Substitutions in a Minibinder Against an Elongation Factor Tu-Type Domain

The target was an elongation factor Tu-type domain-containing protein from Thermococci, or possibly one domain of it: MGILDRLFGRGRNGGDVQIVSRKPAGRFQVVGVTYVLGKQVLGGVVLEGVIYPGYKLKGGGIALVREIHIRNRKVDFVVEHDEAALILEGTLKVKEGEVIEVYQS

The starting design was a helical minibinder of 79 residues: SRAHQEAIEASVRRALAAAWTLLFLHFTDEQLEREQAKELRAAYRRLGMTEAERERYSPARMWPVLQEILAASARRMGQ

Predicted starting complex, target first:
């Protein structure tokens, strides 16, 4: 493995993003965006697939799903058609109505 | 103008959506009402809304709208 691949792996690393999966694990339609205790919170609807804590969101940046809540309950996952709030580690540049992709890691 | 009215409607929609998002995080109805009102008042200032526009989208008028959105969400979730 060459030093160039570690530093500037154009075809592998892209410089700053590690892609673990080429297929999203799910899609989430953003309905509301707010901030609670300095963390971005996305409210919305799971359009397809599944979301677990630890999954990554890609859309206007990359953020990590830290917690998932449905109707005042913290849950271990959400699936298609669920309405949920996602508490994030990191911040996405997203607007209401946008659909973002979810990746297992 | 039309652009102005569209900006108002978008901002009101954004305020309702932010309040709806807080439903999932253990906010009480009283807290949701206060947060909605706070967001609406910020929009009034940001957009330079007239007295008539503020009355049309007053917190008192918009709270029942949010409550209906919350009730519809509860019905979809089977709650």
């Amino acid at each position: 493995m060459g030093i160039l691949d570690r530093l500037f792996g154009r075809g592998r690393n892209g410089g700053d993003v590690q892609i673990v999966s080429r297929k999203p694990a799910g899609r989430f339609q953003v309905v509301g965006v707010t901030y609670v205790l300095g963390k971005q919170v996305l409210g919305g609807v799971v359009l397809e697939g599944v979301i677990y804590p630890g999954y990554k969101l890609k859309g206007g940046g990359i953020a990590l799903v830290r917690e998932i809540h449905i109707r005042n309950r913290k849950v271990d996952f959400v699936v298609e058609h669920d309405e949920a709030a996602l508490i994030l580690e990191g911040t996405l540049k997203v607007k209401e109505g946008e659909v973002i992709e979810v990746y297992q890691s | 103008s039309r652009a102005h009215q569209e900006a108002i409607e978008a901002s009101v929609r954004r305020a309702l959506a932010a309040a709806w998002t807080l439903l999932f995080l253990h906010f009480t109805d009283e807290q949701l009402e206060r947060e909605q009102a706070k967001e609406l008042r910020a929009a009034y200032r940001r957009l330079g809304m007239t007295e008539a526009e503020r009355e049309r989208y007053s917190p008192a008028r918009m709270w029942p709208v949010l409550q209906e959105i919350l009730a519809a969400s509860a019905r979809r979730m089977g709650q």

The site lay across the target's strands, where V31, T34, V41, G43, G44, A85 and I87 formed a largely nonpolar surface, accompanied by acidic E83 and the loop residues I70, R71 and N72. The binder laid its first helix on this surface and reached target E83 with its fourth. Every structure and effect described here was computed, by modelling and scoring the interface, rather than measured.

Step 1, W20→Q/L23→Y, was predicted to diminish binding relative to the start. Binder W20 had covered target V31, G43, G44 and E83, while binder L23 rested on target R71. The variant could not be placed reliably. Glycines leave room for a broad ring, so losing the tryptophan may have mattered, although the two substitutions were not separated.

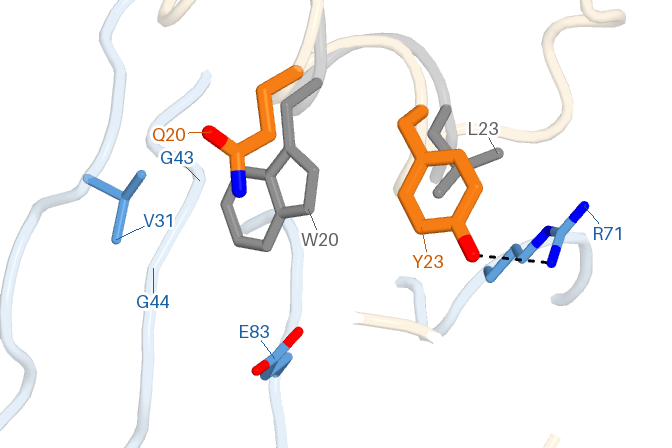
W20→Q/L23→Y, with old side chains in gray, new ones in orange, and target V31, G43, G44, R71 and E83 in blue. These views use one predicted model apiece and draw its polar contacts as dashes; only those that persist from model to model count as bonds in the text.

In step 2, F24→L scored below the start. Binder F24 had touched target H69, I70, R71, E83, A84 and A85, and its backbone had bonded to that of target N72. No dependable pose emerged with leucine, suggesting that the ring helped seat this particular version of the helix.

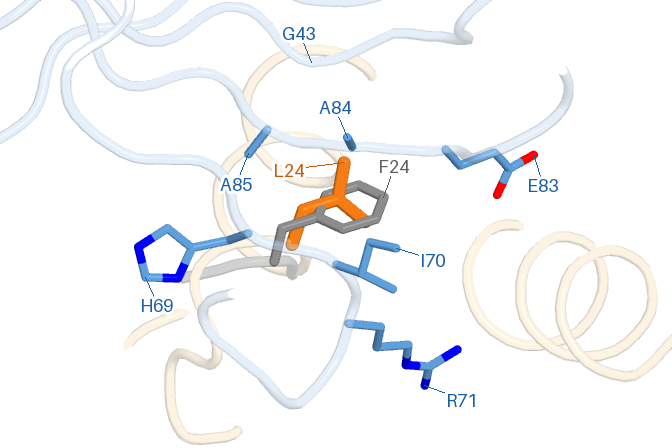
F24→L among target H69, I70, R71, E83, A84 and A85.

Step 3 introduced T21→I/M77→I, and predicted affinity was far lower. Binder T21 had sat against target T34 and G43, and binder M77, in the fourth helix, against target E83. Isoleucine might have crowded the first site or lacked methionine's reach at the second, but the modelled complex was too uncertain to tell.

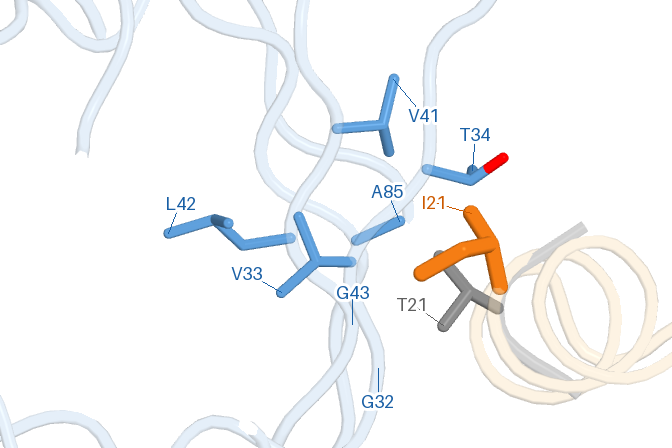
T21→I near target T34, V41 and G43.

With W20→K/S73→H, step 4 scored far below the start. The substitutions removed the binder's ring over the target glycines and the serine that hydrogen-bonded to target E83. A flexible, charged lysine seems a poor match for that flat patch, though without a trustworthy pose the loss could not be assigned to either change.

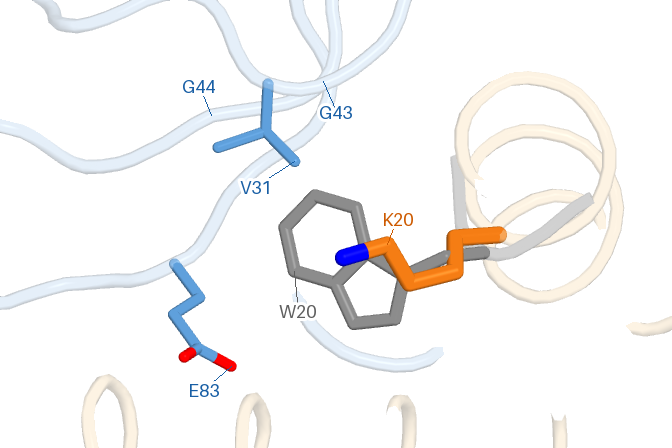
W20→K, laid onto the earlier design's pose, with target V31, G43, G44 and E83.

Step 5, L23→W, was predicted to boost binding greatly. Like leucine, this first-helix tryptophan lay against target R71, but its backbone also hydrogen-bonded to that residue, while binder F24 lost its own contact there. An indole ring offers arginine a wide, electron-rich face, which plausibly explains the gain. This variant became the current lead.

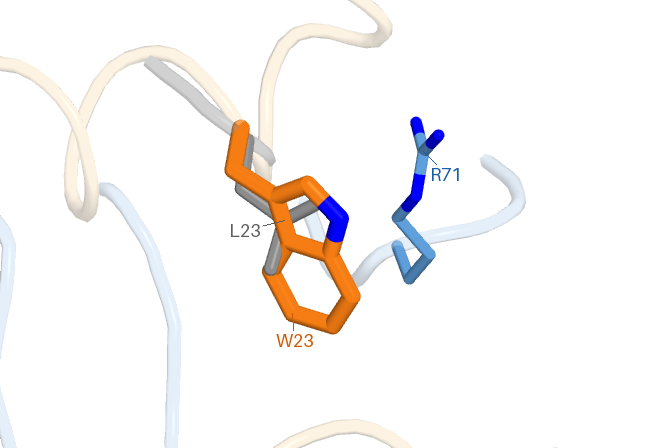
L23→W beside target R71.

After L25→D in step 6, predicted affinity was much lower than the current lead's. Binder L25, at the end of the first helix, had nestled among target V41, H69, A85 and I87. The aspartate variant had no well-defined placement, probably because burying a charge among these mostly nonpolar groups is costly.

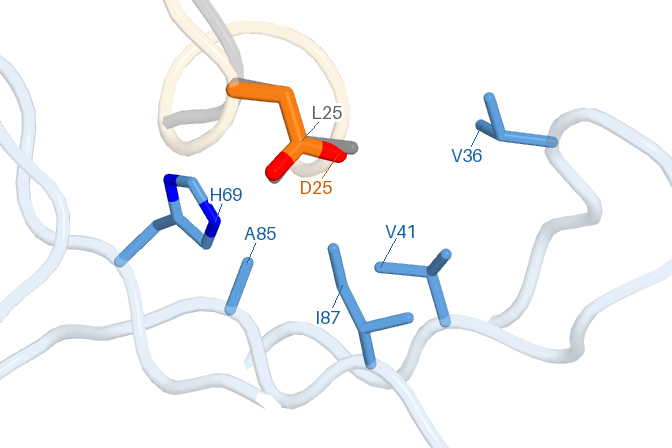
L25→D, laid onto the earlier design's pose, with target V36, V41, H69, A85 and I87.

Step 7 combined F24→L/H26→G and scored above the current lead, so both were carried forward. Binder L24 kept the contacts with target E83, A84 and A85, gave up target I70, and made a backbone hydrogen bond with target R71. In the binder's adjoining loop, H26 had touched target N72 and bonded to the backbone of target R73, whereas glycine paired its backbone with that of target R71. Since F24→L alone had scored lower in step 2, its effect apparently depended on its neighbours, or was outweighed here by the glycine.

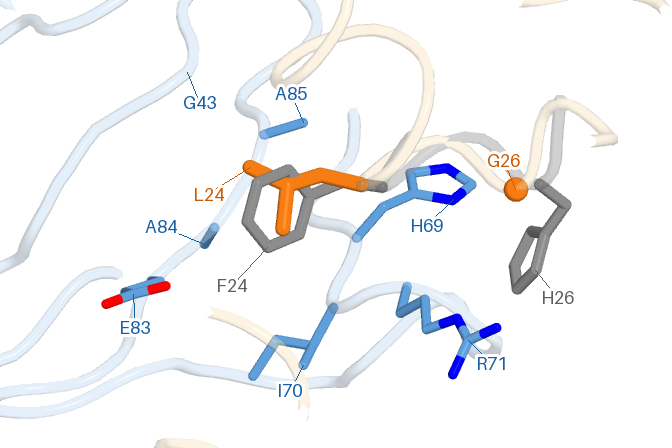
F24→L/H26→G with target I70, R71, E83, A84 and A85.

In step 8, A17→V was predicted to diminish binding. Binder A17, in the first helix, had touched target V31, and valine reached target G32 as well. The added contact does not explain the decline, though valine's branched side chain is less suited to a helix and may have fitted awkwardly.

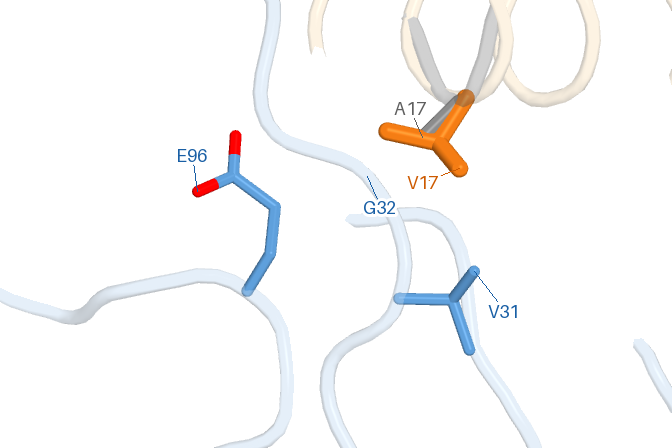
A17→V near target V31, G32 and E96.

Step 9, A17→H/G26→Q, gave lower predicted affinity. Histidine stayed against target V31 and hydrogen-bonded to its backbone and to target E96. Glutamine exchanged glycine's backbone bond for contact with target N72. Binder R13 gained a salt bridge to target E96 as binder R14 lost its packing there, and binder F27 settled on target V36. Small residues may suit positions 17 and 26 better despite these new interactions.

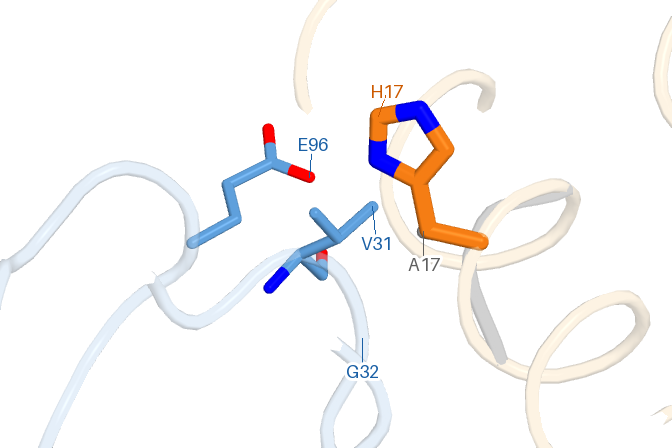
A17→H near target V31, G32 and E96.

The pair F27→Y/Q36→L in step 10 scored above the current lead and replaced it. At binder loop position 27, either ring only grazed target V36, and position 36 in the binder's second helix had no lasting target contact before or after. The contacts leave this gain unexplained.

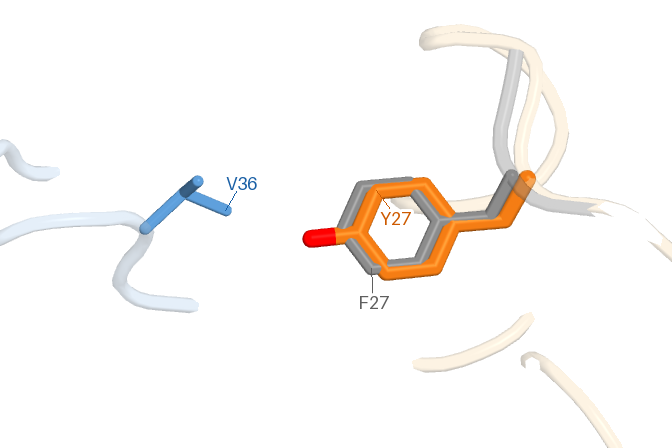
F27→Y beside target V36.

Step 11, I69→A, left predicted affinity essentially unchanged and was not kept. Neither side chain at this fourth-helix position engaged the target consistently, which fits the neutral result.

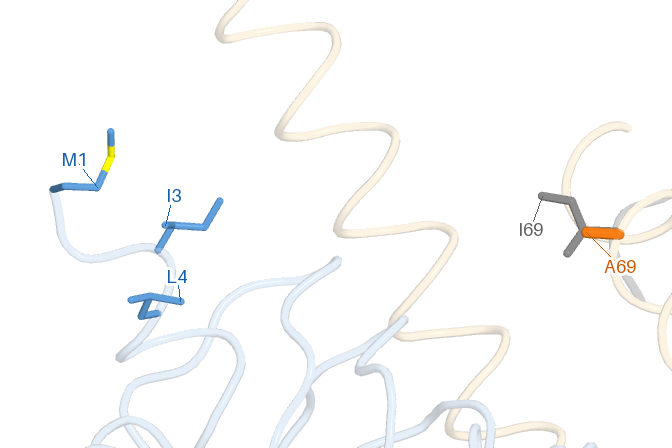
I69→A with target M1, I3 and L4.

For W20→F/L22→A in step 12, predicted affinity was far lower. Phenylalanine retained target V31 but no longer covered target G43, G44 or E83, and alanine lost leucine's contact with target T34. New interactions of binder T21, L24 and G26 with target G32, G43 and R71, respectively, apparently could not compensate for shrinking two first-helix side chains.

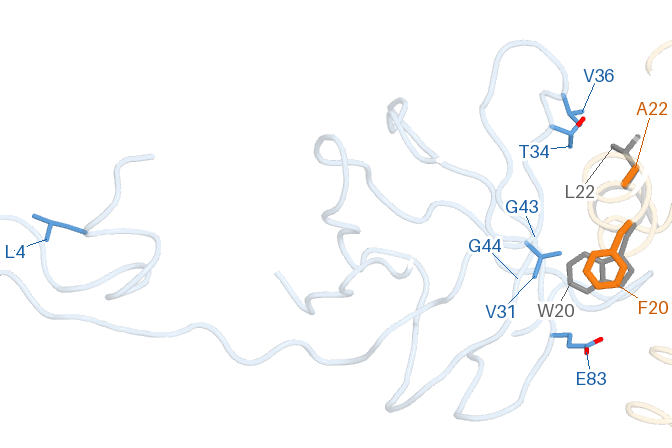
W20→F/L22→A with target V31, T34, G43, G44 and E83.

Step 13, E39→G/A43→T, scored about level with the current lead, which stayed in place. Both positions belonged to the binder's second helix and made no persistent contact with the target in either version.

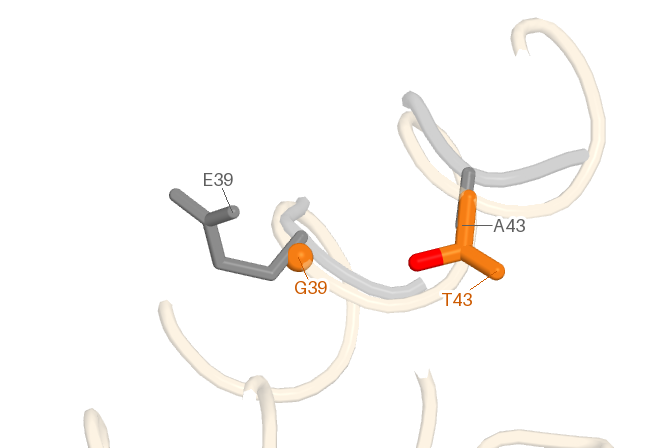
E39→G/A43→T, with no target residue near enough to draw.

In step 14, A18→L/W23→V was predicted to diminish binding sharply. Binder A18 had only brushed target G32, V33 and T34. Leucine pressed on target T34, while binder T21 and L22 lost that contact and T21 also left target V41. Valine still met target R71, and binder M77 gained target D82. The leucine may have displaced its first-helix neighbours, and valine lacked the indole's broad face, so either could have contributed.

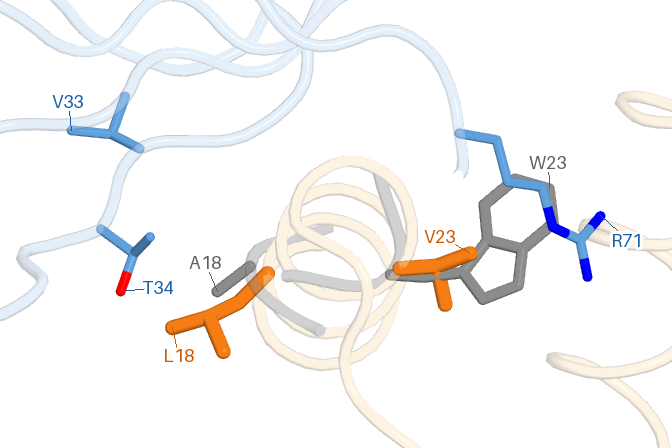
A18→L/W23→V with target V33, T34 and R71.

Step 15, Y27→E/S73→H, scored far below the current lead. Glutamate lost tyrosine's slight contact with target V36, and histidine merely skimmed target E83 where serine had hydrogen-bonded. Binder M77 also left target E83, although binder R14 and E35 gained polar links to target E96 and T34, respectively. A disturbed grip on target E83 is one plausible cause, but S73→H was never tested alone.

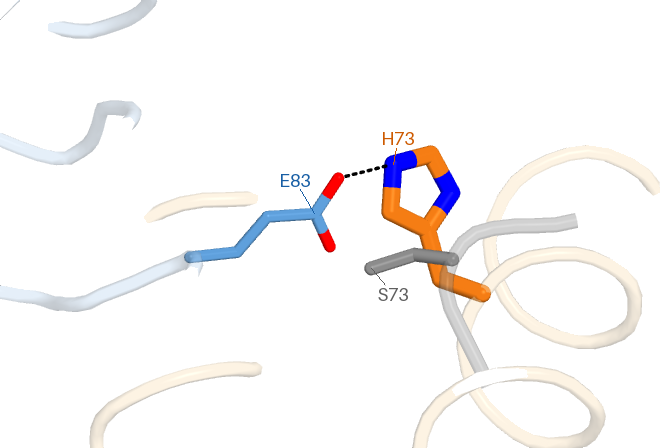
S73→H beside target E83.

With W23→A/S73→D in step 16, predicted affinity was lower. Alanine scarcely reached target R71, aspartate put a negative charge near target E83, and binder M77 lost contact with target I70. Both lost packing and charge repulsion may have played a part.

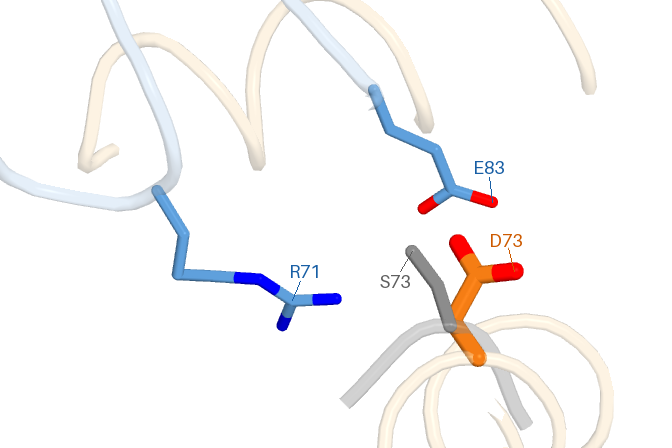
S73→D with target R71 and E83.

The best design overall came from step 10, carried L23→W/F24→L/H26→G/F27→Y/Q36→L, and scored far above the start with a confidently modelled interface: SRAHQEAIEASVRRALAAAWTLWLLGYTDEQLERELAKELRAAYRRLGMTEAERERYSPARMWPVLQEILAASARRMGQ

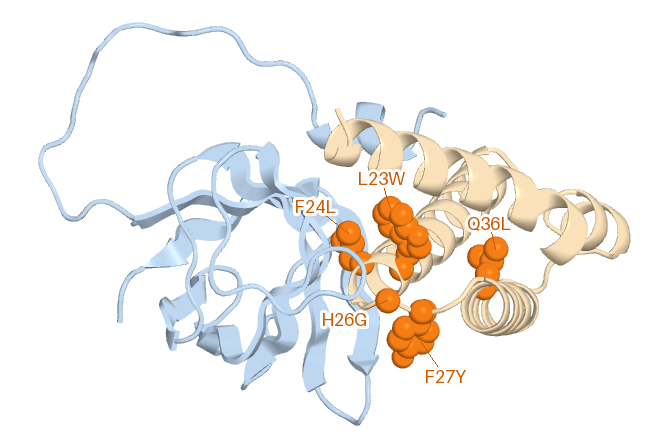
The final complex, with the target in pale blue, the binder in pale orange, and side chains that differ from the start as orange spheres.

Against this target, the predictions favor a mostly nonpolar first helix bearing two large rings: binder W20 over target V31, G43 and G44, and binder W23 against target R71. Around them they favor small residues at binder positions 17 and 18, binder T21 and L22 on target T34, and binder L25 among target V41, H69, A85 and I87. Leucine at binder position 24 covered target E83, A84 and A85 and bonded through its backbone to the target loop, but was favored only alongside binder W23 and G26.

From the fourth helix, the preferred arrangement surrounds target E83 with a hydrogen bond from binder S73, a salt bridge from R76 and packing from M77. The predictions argue against a negative charge at binder position 25 and added bulk at 17. On the less direct evidence of paired substitutions, they also argue against replacing either interface tryptophan with a smaller residue, or putting histidine or aspartate at binder position 73.